The antibody Fv covers a mostly helical surface of a bacterial PIN domain-containing protein, where exposed leucines and a phenylalanine lie among charged and polar side chains. All structures and binding effects described here are predicted by computation, not measured.

Target: MKSVYLIDSVILIDHLNGIKEATDWLLKNSERSVISVISRAEILAGIDQIDLKSTRLFLNTFQCYSIDEKIADKAAELRKKFRWKLPDAFQAAFAELNKISLVTRNTKDFRPEKHAFVFIPYTL

Starting Fv: VH: QVHLQQSGAELMKPGASVKISCKATGYTLTSGAIEWVKQRPGHGLEWLGEIKAGNGSTHYNEKFKGKATFTTDTSSNTAYMQLSSLTSEDSAVYYCSRVNVLRGIYYWGQGTSVTVSS VL: DIVMTQATPSIPVTPGESVSISCRSNKSLEGLPGLTSLYWFLQRPGQSPRLLIFRIDSRASGVPDRFSGSGSGTAFTLRISRVEAADVGIYFCLQDVQEPATFGAGTKLELK

Folding the sequences together gives this model.
Amino acid sequence: MKSVYLIDSVILIDHLNGIKEATDWLLKNSERSVISVISRAEILAGIDQIDLKSTRLFLNTFQCYSIDEKIADKAAELRKKFRWKLPDAFQAAFAELNKISLVTRNTKDFRPEKHAFVFIPYTL
Amino acid sequence: QVHLQQSGAELMKPGASVKISCKATGYTLTSGAIEWVKQRPGHGLEWLGEIKAGNGSTHYNEKFKGKATFTTDTSSNTAYMQLSSLTSEDSAVYYCSRVNVLRGIYYWGQGTSVTVSS
Amino acid sequence: DIVMTQATPSIPVTPGESVSISCRSNKSLEGLPGLTSLYWFLQRPGQSPRLLIFRIDSRASGVPDRFSGSGSGTAFTLRISRVEAADVGIYFCLQDVQEPATFGAGTKLELK
Repeated sequence: MKSVYLIDSVILIDHLNGIKEATDWLLKNSERSVISVISRAEILAGIDQIDLKSTRLFLNTFQCYSIDEKIADKAAELRKKFRWKLPDAFQAAFAELNKISLVTRNTKDFRPEKHAFVFIPYTL
Repeated sequence: QVHLQQSGAELMKPGASVKISCKATGYTLTSGAIEWVKQRPGHGLEWLGEIKAGNGSTHYNEKFKGKATFTTDTSSNTAYMQLSSLTSEDSAVYYCSRVNVLRGIYYWGQGTSVTVSS
Repeated sequence: DIVMTQATPSIPVTPGESVSISCRSNKSLEGLPGLTSLYWFLQRPGQSPRLLIFRIDSRASGVPDRFSGSGSGTAFTLRISRVEAADVGIYFCLQDVQEPATFGAGTKLELK
């Protein structure tokens, strides 16, 4: 696997809402990007029934990382240390253990000056 | 570059089963969906369903549940569809397709003709 | 199920003319801007379908700009300007918004 980016839910949501910066970033970088089951669940849970098939097909564009015990233990450590909500702690755990960048706009929790795994792809 | 090479089809007898292969070349079969489509004169194109390569997740058109079964073999980079309990209604050309909706990619295999003789 | 209707089964054309092909759904395909999966395909005789338009109005790679898509809600149009002899074949719309995905019956473009 040659992936270098883990795409956070906010970037996927931006694209689904028609934000051009997100679409452009995804088009350029999608072949080197993955998502996690956390983002898959968050996106699918927030989508109306009429959009479910389209959303599933969109998410299927990406390889999707699953949770195992190593990821879970790391997420627990990160949640205790930084008091992140559990979904955010999982995203950070995926990035850290797979040695890839978390691509996000959530700068409140994920500051690139504090956390080397954070990559901010655009500002709005 | 993605290419989908489908197996050749044979004449089949009613009641038999047939398994159609769809081999992907160019990239690993781990992203996007493989969809299956039936084309028959007078009935147009009918979506049979999809399978996500890598985890085996499937979604079937209810009309074809029990008739079609999708599988993948990631080690051979190949998707499969099995049609069971064949009848003359199953005589058609069957396509696999590879979809990447973000990039506007929608490739089709060359089609596999299945003929069920009575 | 969403029914996709292409009311015109065949359109005769002369090369150089412009033509529009209509596709209507019995339910709104309105959704999030990034998700409206309304597609147009061309199937030439003896060939597999070829993608022309995705997301209502986006041209697939390698498709000439004389092909354009438009529409919203329940009504969608494929426009072909300056039709060429190579454009003959059957044009299908597809909705991939709700399960099951469904195709229009097709509109055949033929030379006069």

Residues are numbered sequentially along each chain. At the start, heavy-chain CDR-H3 lies against target L26, L27, L57 and F58, light-chain CDR-L1 covers target L16 and N17, and acidic residues from both chains meet target K53 and R56.

The first mutant combines heavy-chain R103I with light-chain Q98Y. R103 pairs with target E31 and hydrogen-bonds to the target L27 backbone, while Q98 rests on target I50. The binder bearing both mutations is predicted to engage the target far less tightly than the starting design, which remains the running best. No reliable bound structure emerges, so the contacts cannot show which mutation is responsible.

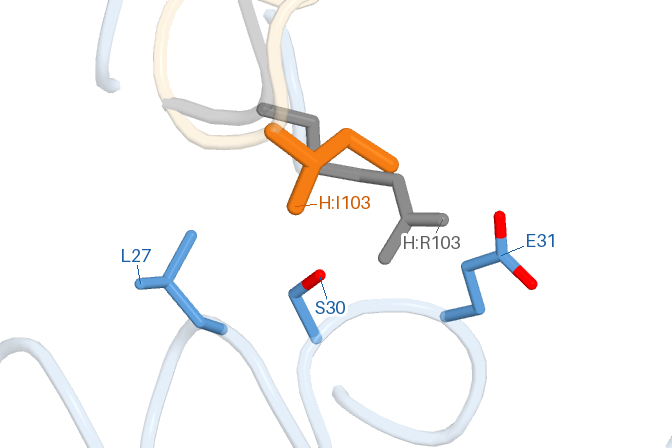
Heavy-chain R103I near target L27, S30 and E31, with the old side chain gray, the new one orange and target residues blue. Each close-up shows one of several predicted models, with close polar atoms joined by dashes; the discussion ignores those that don't recur across predictions.

Light-chain V97K and E99D both lie in CDR-L3. V97 only grazes target I50, D51, K53 and S54, whereas E99 leans on K53 and pairs with R56. If both are applied, predicted binding goes up sharply, and this mutant becomes the running best. K97 packs against target I50 and forms a salt bridge with D51, and the shorter D99 pairs with both K53 and R56. Better charge matching plausibly outweighs the loss of heavy-chain contacts with target K53.

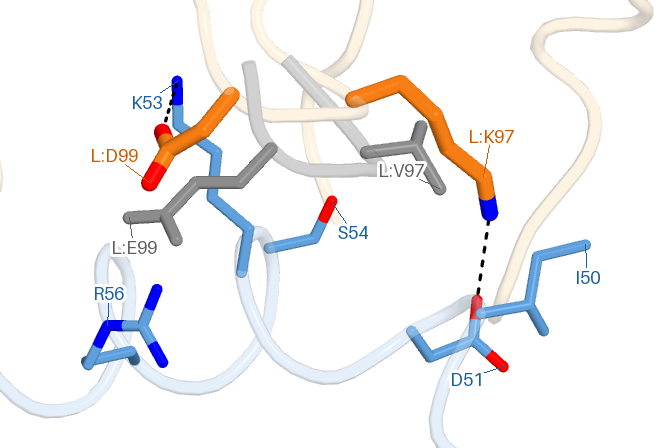
Light-chain V97K and E99D with target I50, D51, K53, S54 and R56.

Heavy-chain K52Y and A53P alter CDR-H2, where K52 touches target N60 and hydrogen-bonds to the F62 backbone, and A53 makes no lasting contact. With these mutations, the binder likely ranks below the running best. Y52 lies against target L57 and N60, but the F62 bond disappears, as do hydrogen bonds from heavy-chain H59 and R103. Proline, which restricts the backbone, may shift the loop.

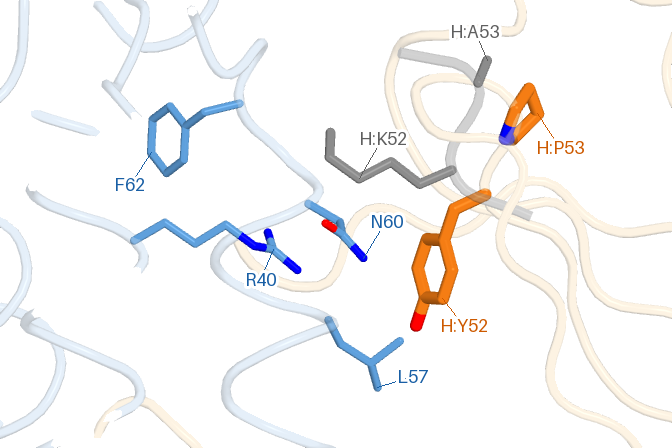
Heavy-chain K52Y and A53P with target R40, L57, N60 and F62.

Heavy-chain R103P replaces the partner of target E31, and light-chain L35F replaces a leucine lying on target L16 and S54. Following these mutations, the binder is expected to bind less tightly. P103 merely brushes target L27, and F35 keeps S54 but loses L16. A stiffened CDR-H3 or a poorly fitting ring could each account for the result.

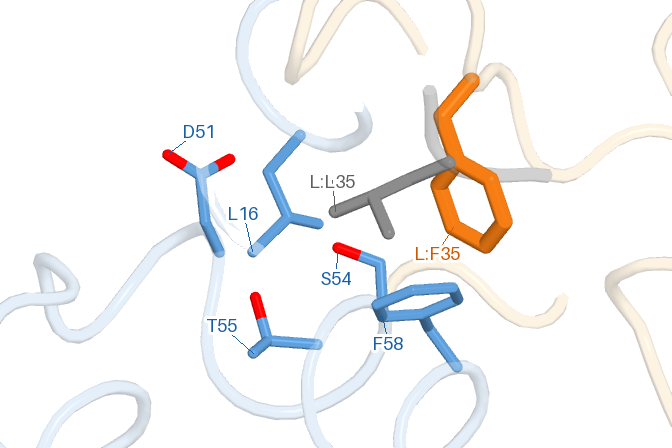
Light-chain L35F with target L16, D51, S54, T55 and F58.

The next mutant carries heavy-chain N100Y and L102M and light-chain L32V. N100 contacts target T61, L102 nestles against target L26, L27 and F58, and L32 touches target D51. The combination is likely detrimental to binding relative to the running best. M102 reaches further, to target H15 and T61, and V32 adds L16, but Y100 hardly meets T61. Heavy-chain K52 and R103 lose their bonds to the target backbone, and K52 approaches the like-charged target R40, which may offset the extra packing.

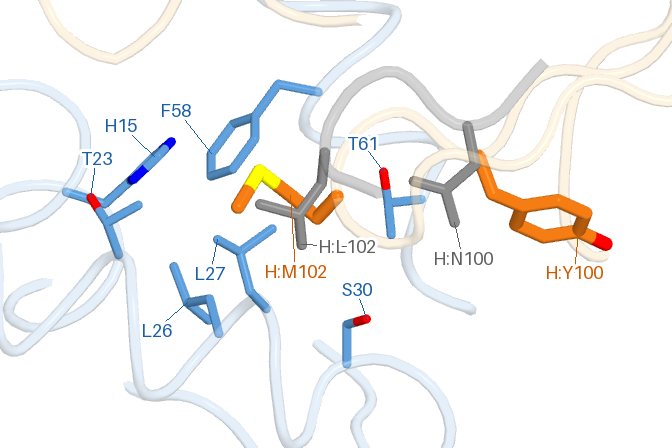
Heavy-chain L102M and N100Y with target H15, L26, L27, F58 and T61.

Heavy-chain L102Y and R103Y place aromatic rings where CDR-H3 meets target L26, L27, F58 and E31, while light-chain L32Q makes the residue touching target D51 polar. The binder bearing them is predicted to engage the target far less tightly than the running best does. The model finds no convincing pose. Crowding by adjacent tyrosines is one possible cause.

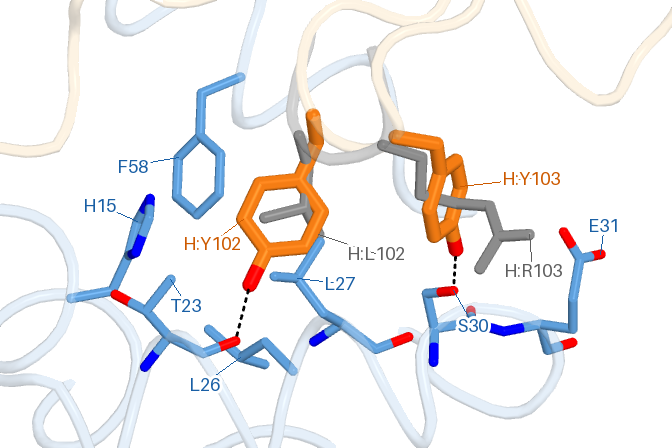
Heavy-chain L102Y and R103Y with target L26, L27, E31 and F58.

Heavy-chain K52Y, again replacing the lysine at target N60 and F62, now accompanies heavy-chain I34M and light-chain S37E, at positions without steady target contacts. If these are applied, computed binding stays about flat, and the running best is kept. Y52 retains target N60, E37 skims S54, and M34 stays clear of the target. Tyrosine thus seems tolerable at heavy-chain 52, which casts some suspicion on the earlier A53P.

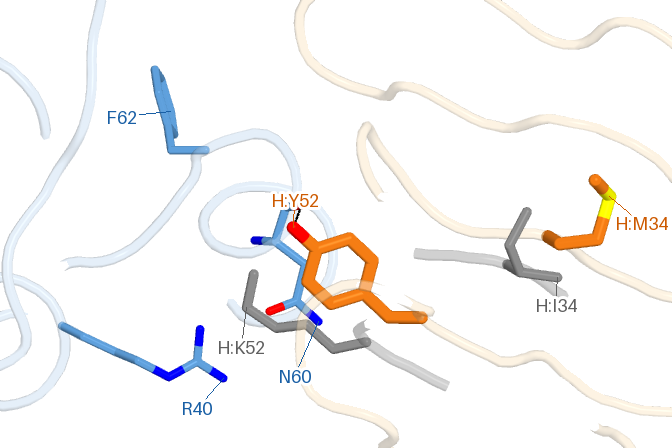
Heavy-chain K52Y and I34M with target R40, N60 and F62.

Heavy-chain I105R and light-chain S58E add charges at two positions that do not consistently reach the target. With them, the binder likely ranks alongside the running best, and neither is retained. R105 makes only glancing contact with target E31, and E58 makes none, so the new charges probably find little to pair with.

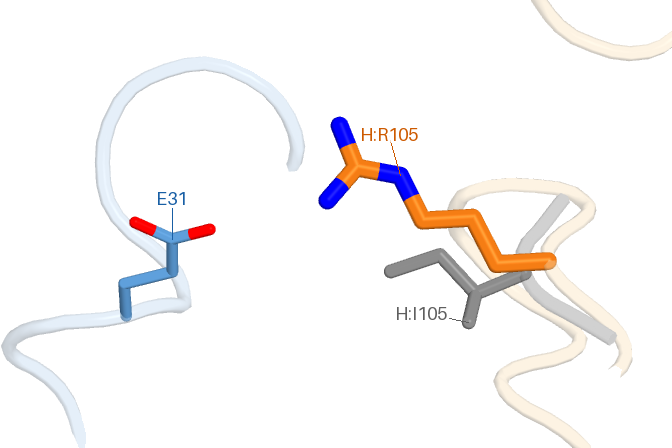
Heavy-chain I105R with target E31.

Heavy-chain H59Q changes a histidine that packs against and hydrogen-bonds to target R56, and light-chain L32V shortens the leucine on target D51. Following these mutations, the binder is expected to bind less tightly. Q59 keeps the packing without the hydrogen bond, V32 touches target L16 and D51, and heavy-chain K52 lets go of N60 and F62. These CDR-H2 losses may matter, although L32V is common to this and another mutant predicted to be weaker.

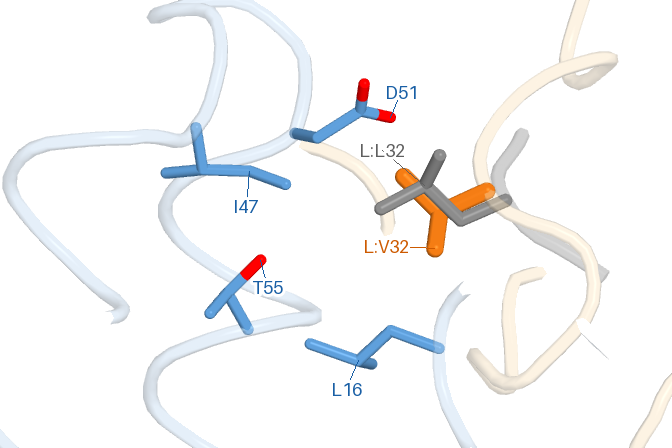
Light-chain L32V with target L16, I47, D51 and T55.

Heavy-chain T30G removes a side chain that grazes target Q63, and heavy-chain L102Y again replaces the leucine against target L26, L27 and F58. The pair is likely to be strongly detrimental to binding. No dependable complex is obtained, as in the other L102Y mutant. This suggests that the hydrophobic patch accommodates tyrosine poorly, though that mutation is never tested alone.

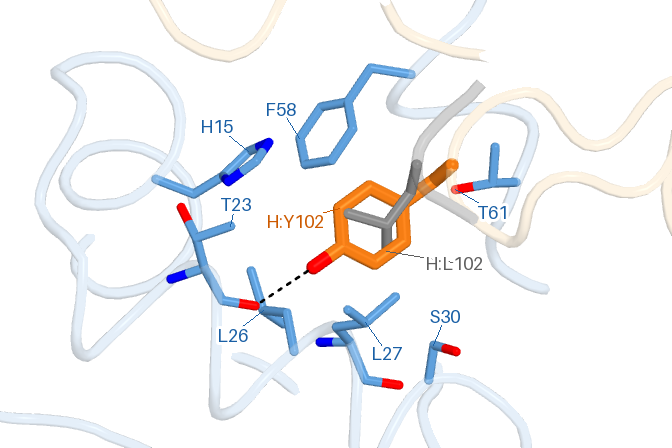
Heavy-chain L102Y with target H15, L26, L27 and F58.

Heavy-chain K52Y and N100D are next combined with light-chain S37D and D96L. K52 contacts target N60 and F62, N100 lies on T61, D96 lies on L57, and S37 has no steady partner. The binder bearing all four is predicted to engage the target more tightly and becomes the running best. L96 packs against target L57 and forms a backbone hydrogen bond with S54, while heavy-chain E35, W47 and E50 regain K53. Y52 keeps target N60, and the new aspartates make little or no contact. Leucine plausibly suits the nonpolar L57 better than aspartate does, but its effect is not isolated.

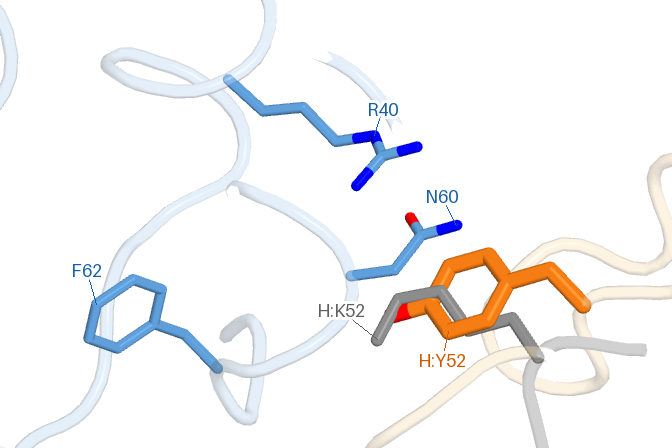
Heavy-chain K52Y with target R40, N60 and F62.

Heavy-chain A33Y, E50I and D100T are joined by light-chain K97H. A33 and D100 lightly touch target N60 and T61, respectively, whereas E50 pairs with target K53 and R56, and K97 with D51. If these are applied, predicted binding goes down steeply. No credible pose remains. Removing charged partners from both chains is a likely cause, and the bulk of Y33 may add to it.

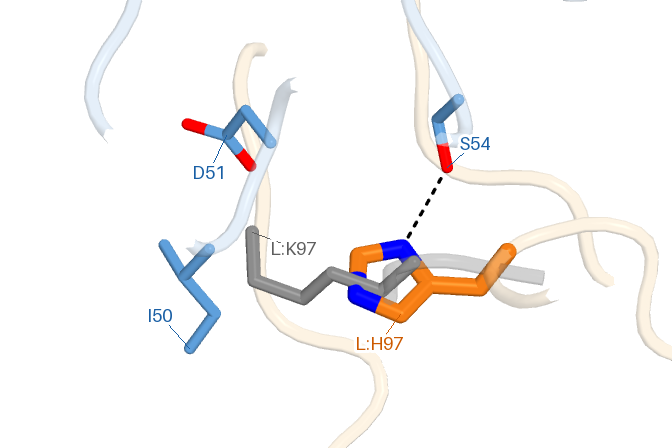
Light-chain K97H with target I50, D51 and S54.

Heavy-chain S31I enlarges a serine that skims target N60 and T61, and heavy-chain I105R revisits a position with no stable contact. With both, the binder likely ranks above the running best, which it replaces. I31 packs against target T61 and Q63, while R105 has no steady partner, and heavy-chain E35 and W47 release K53. Because I105R appeared earlier in a neutral mutant, the added surface of I31 is the more plausible source of the gain.

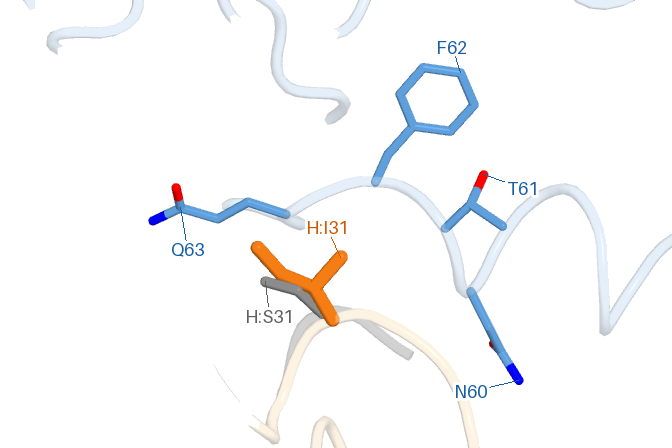
Heavy-chain S31I with target N60, T61, F62 and Q63.

G32L, D100R and R103N all fall in the heavy chain. G32 forms a backbone hydrogen bond with target N60, D100 brushes T61, and R103 now hydrogen-bonds to S30. Following these mutations, the binder is expected to bind far less tightly. R100 gains a salt bridge with target E31, but L32 loses the N60 bond, N103 makes only faint contacts, and heavy-chain L102 leaves F58. A side chain in place of glycine may prevent the close approach that this region needs.

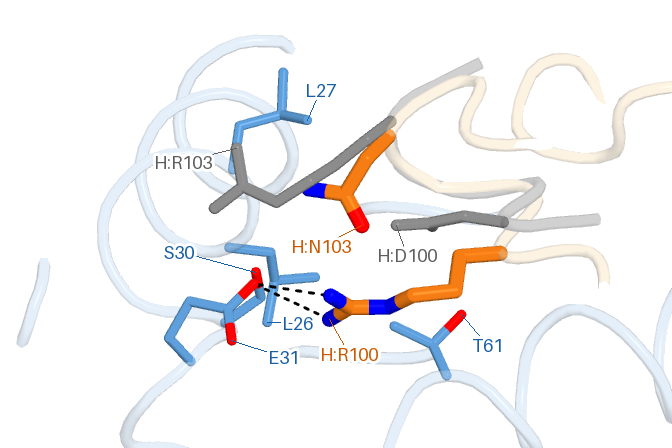
Heavy-chain R103N and D100R with target L27, S30, E31 and T61.

Heavy-chain G54A changes a residue away from the target, and heavy-chain R103L replaces the arginine bonded to target S30. The pair is likely neutral for binding and is not carried forward. A54 makes no contact, while L103 settles against target L27 and E31. Packing apparently compensates for the hydrogen bond, so arginine is not essential in this background.

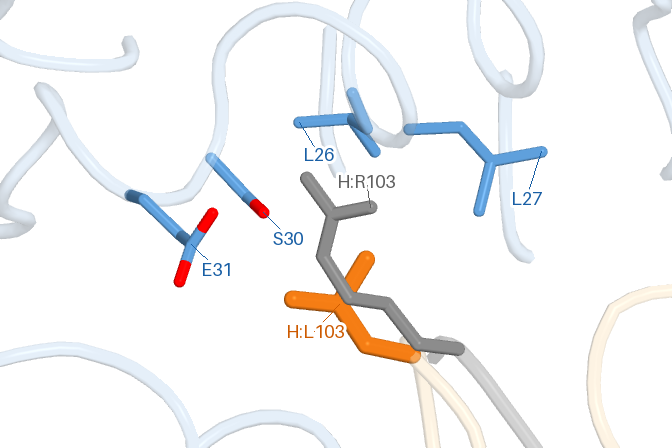
Heavy-chain R103L with target L26, L27, S30 and E31.

Heavy-chain R103L, again removing the bond to target S30, is then combined with heavy-chain A33T and light-chain T36K. A33 scarcely reaches target N60, and T36 has no regular contact. The binder bearing these mutations is predicted to engage the target more tightly and becomes the running best. T33 packs against target L57 and hydrogen-bonds to N60, L103 rests on L27 and E31, and heavy-chain R105 now reaches E31. K36 stays off the target. Threonine, with both a methyl and a hydroxyl group, suits its mixed surroundings and may explain the gain, although an indirect effect of K36 is not excluded.

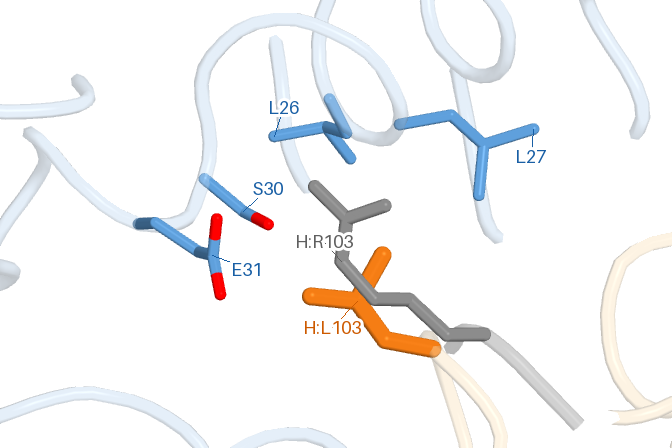
Heavy-chain R103L with target L26, L27, S30 and E31.

This last mutant is the best overall and is predicted to bind far better than the start, with a confidently modelled interface. It carries heavy-chain S31I, A33T, K52Y, N100D, R103L and I105R, and light-chain T36K, S37D, D96L, V97K and E99D.

Final Fv: VH: QVHLQQSGAELMKPGASVKISCKATGYTLTIGTIEWVKQRPGHGLEWLGEIYAGNGSTHYNEKFKGKATFTTDTSSNTAYMQLSSLTSEDSAVYYCSRVDVLLGRYYWGQGTSVTVSS VL: DIVMTQATPSIPVTPGESVSISCRSNKSLEGLPGLKDLYWFLQRPGQSPRLLIFRIDSRASGVPDRFSGSGSGTAFTLRISRVEAADVGIYFCLQLKQDPATFGAGTKLELK

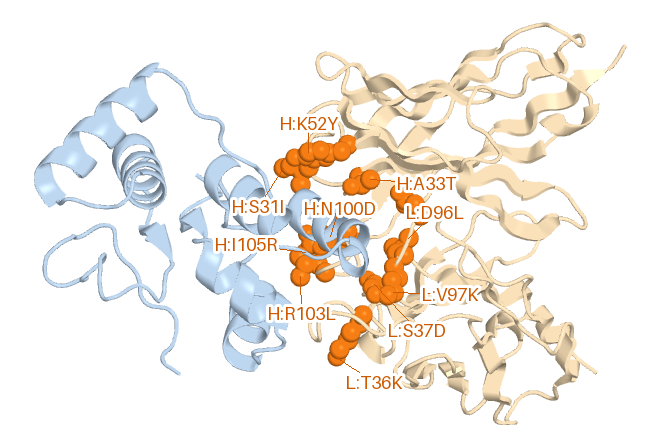
The whole final complex, with the target pale blue, the binder pale orange and side chains that differ from the start as orange spheres.

The predictions favor aliphatic side chains over the target's hydrophobic surface: heavy-chain V101, L102 and L103 across L27, L57 and F58, light-chain L96 on L57, and light-chain L32 and L35 on L16. They favor complementary charges beside it, with light-chain K97 opposite target D51, heavy-chain E50 and light-chain D99 opposite K53 and R56, and a heavy-chain arginine near E31. Along target N60 to Q63, they favor heavy-chain glycine at 32, threonine at 33 and isoleucine at 31, with tyrosine tolerated at 52. Although no mutation is tested alone, the predictions argue against tyrosine at heavy-chain 102, bulky residues at heavy-chain 32 and 33, prolines at heavy-chain 53 and 103, replacement of the CDR-L1 leucines, and removal of the charges at heavy-chain 50 and light-chain 97.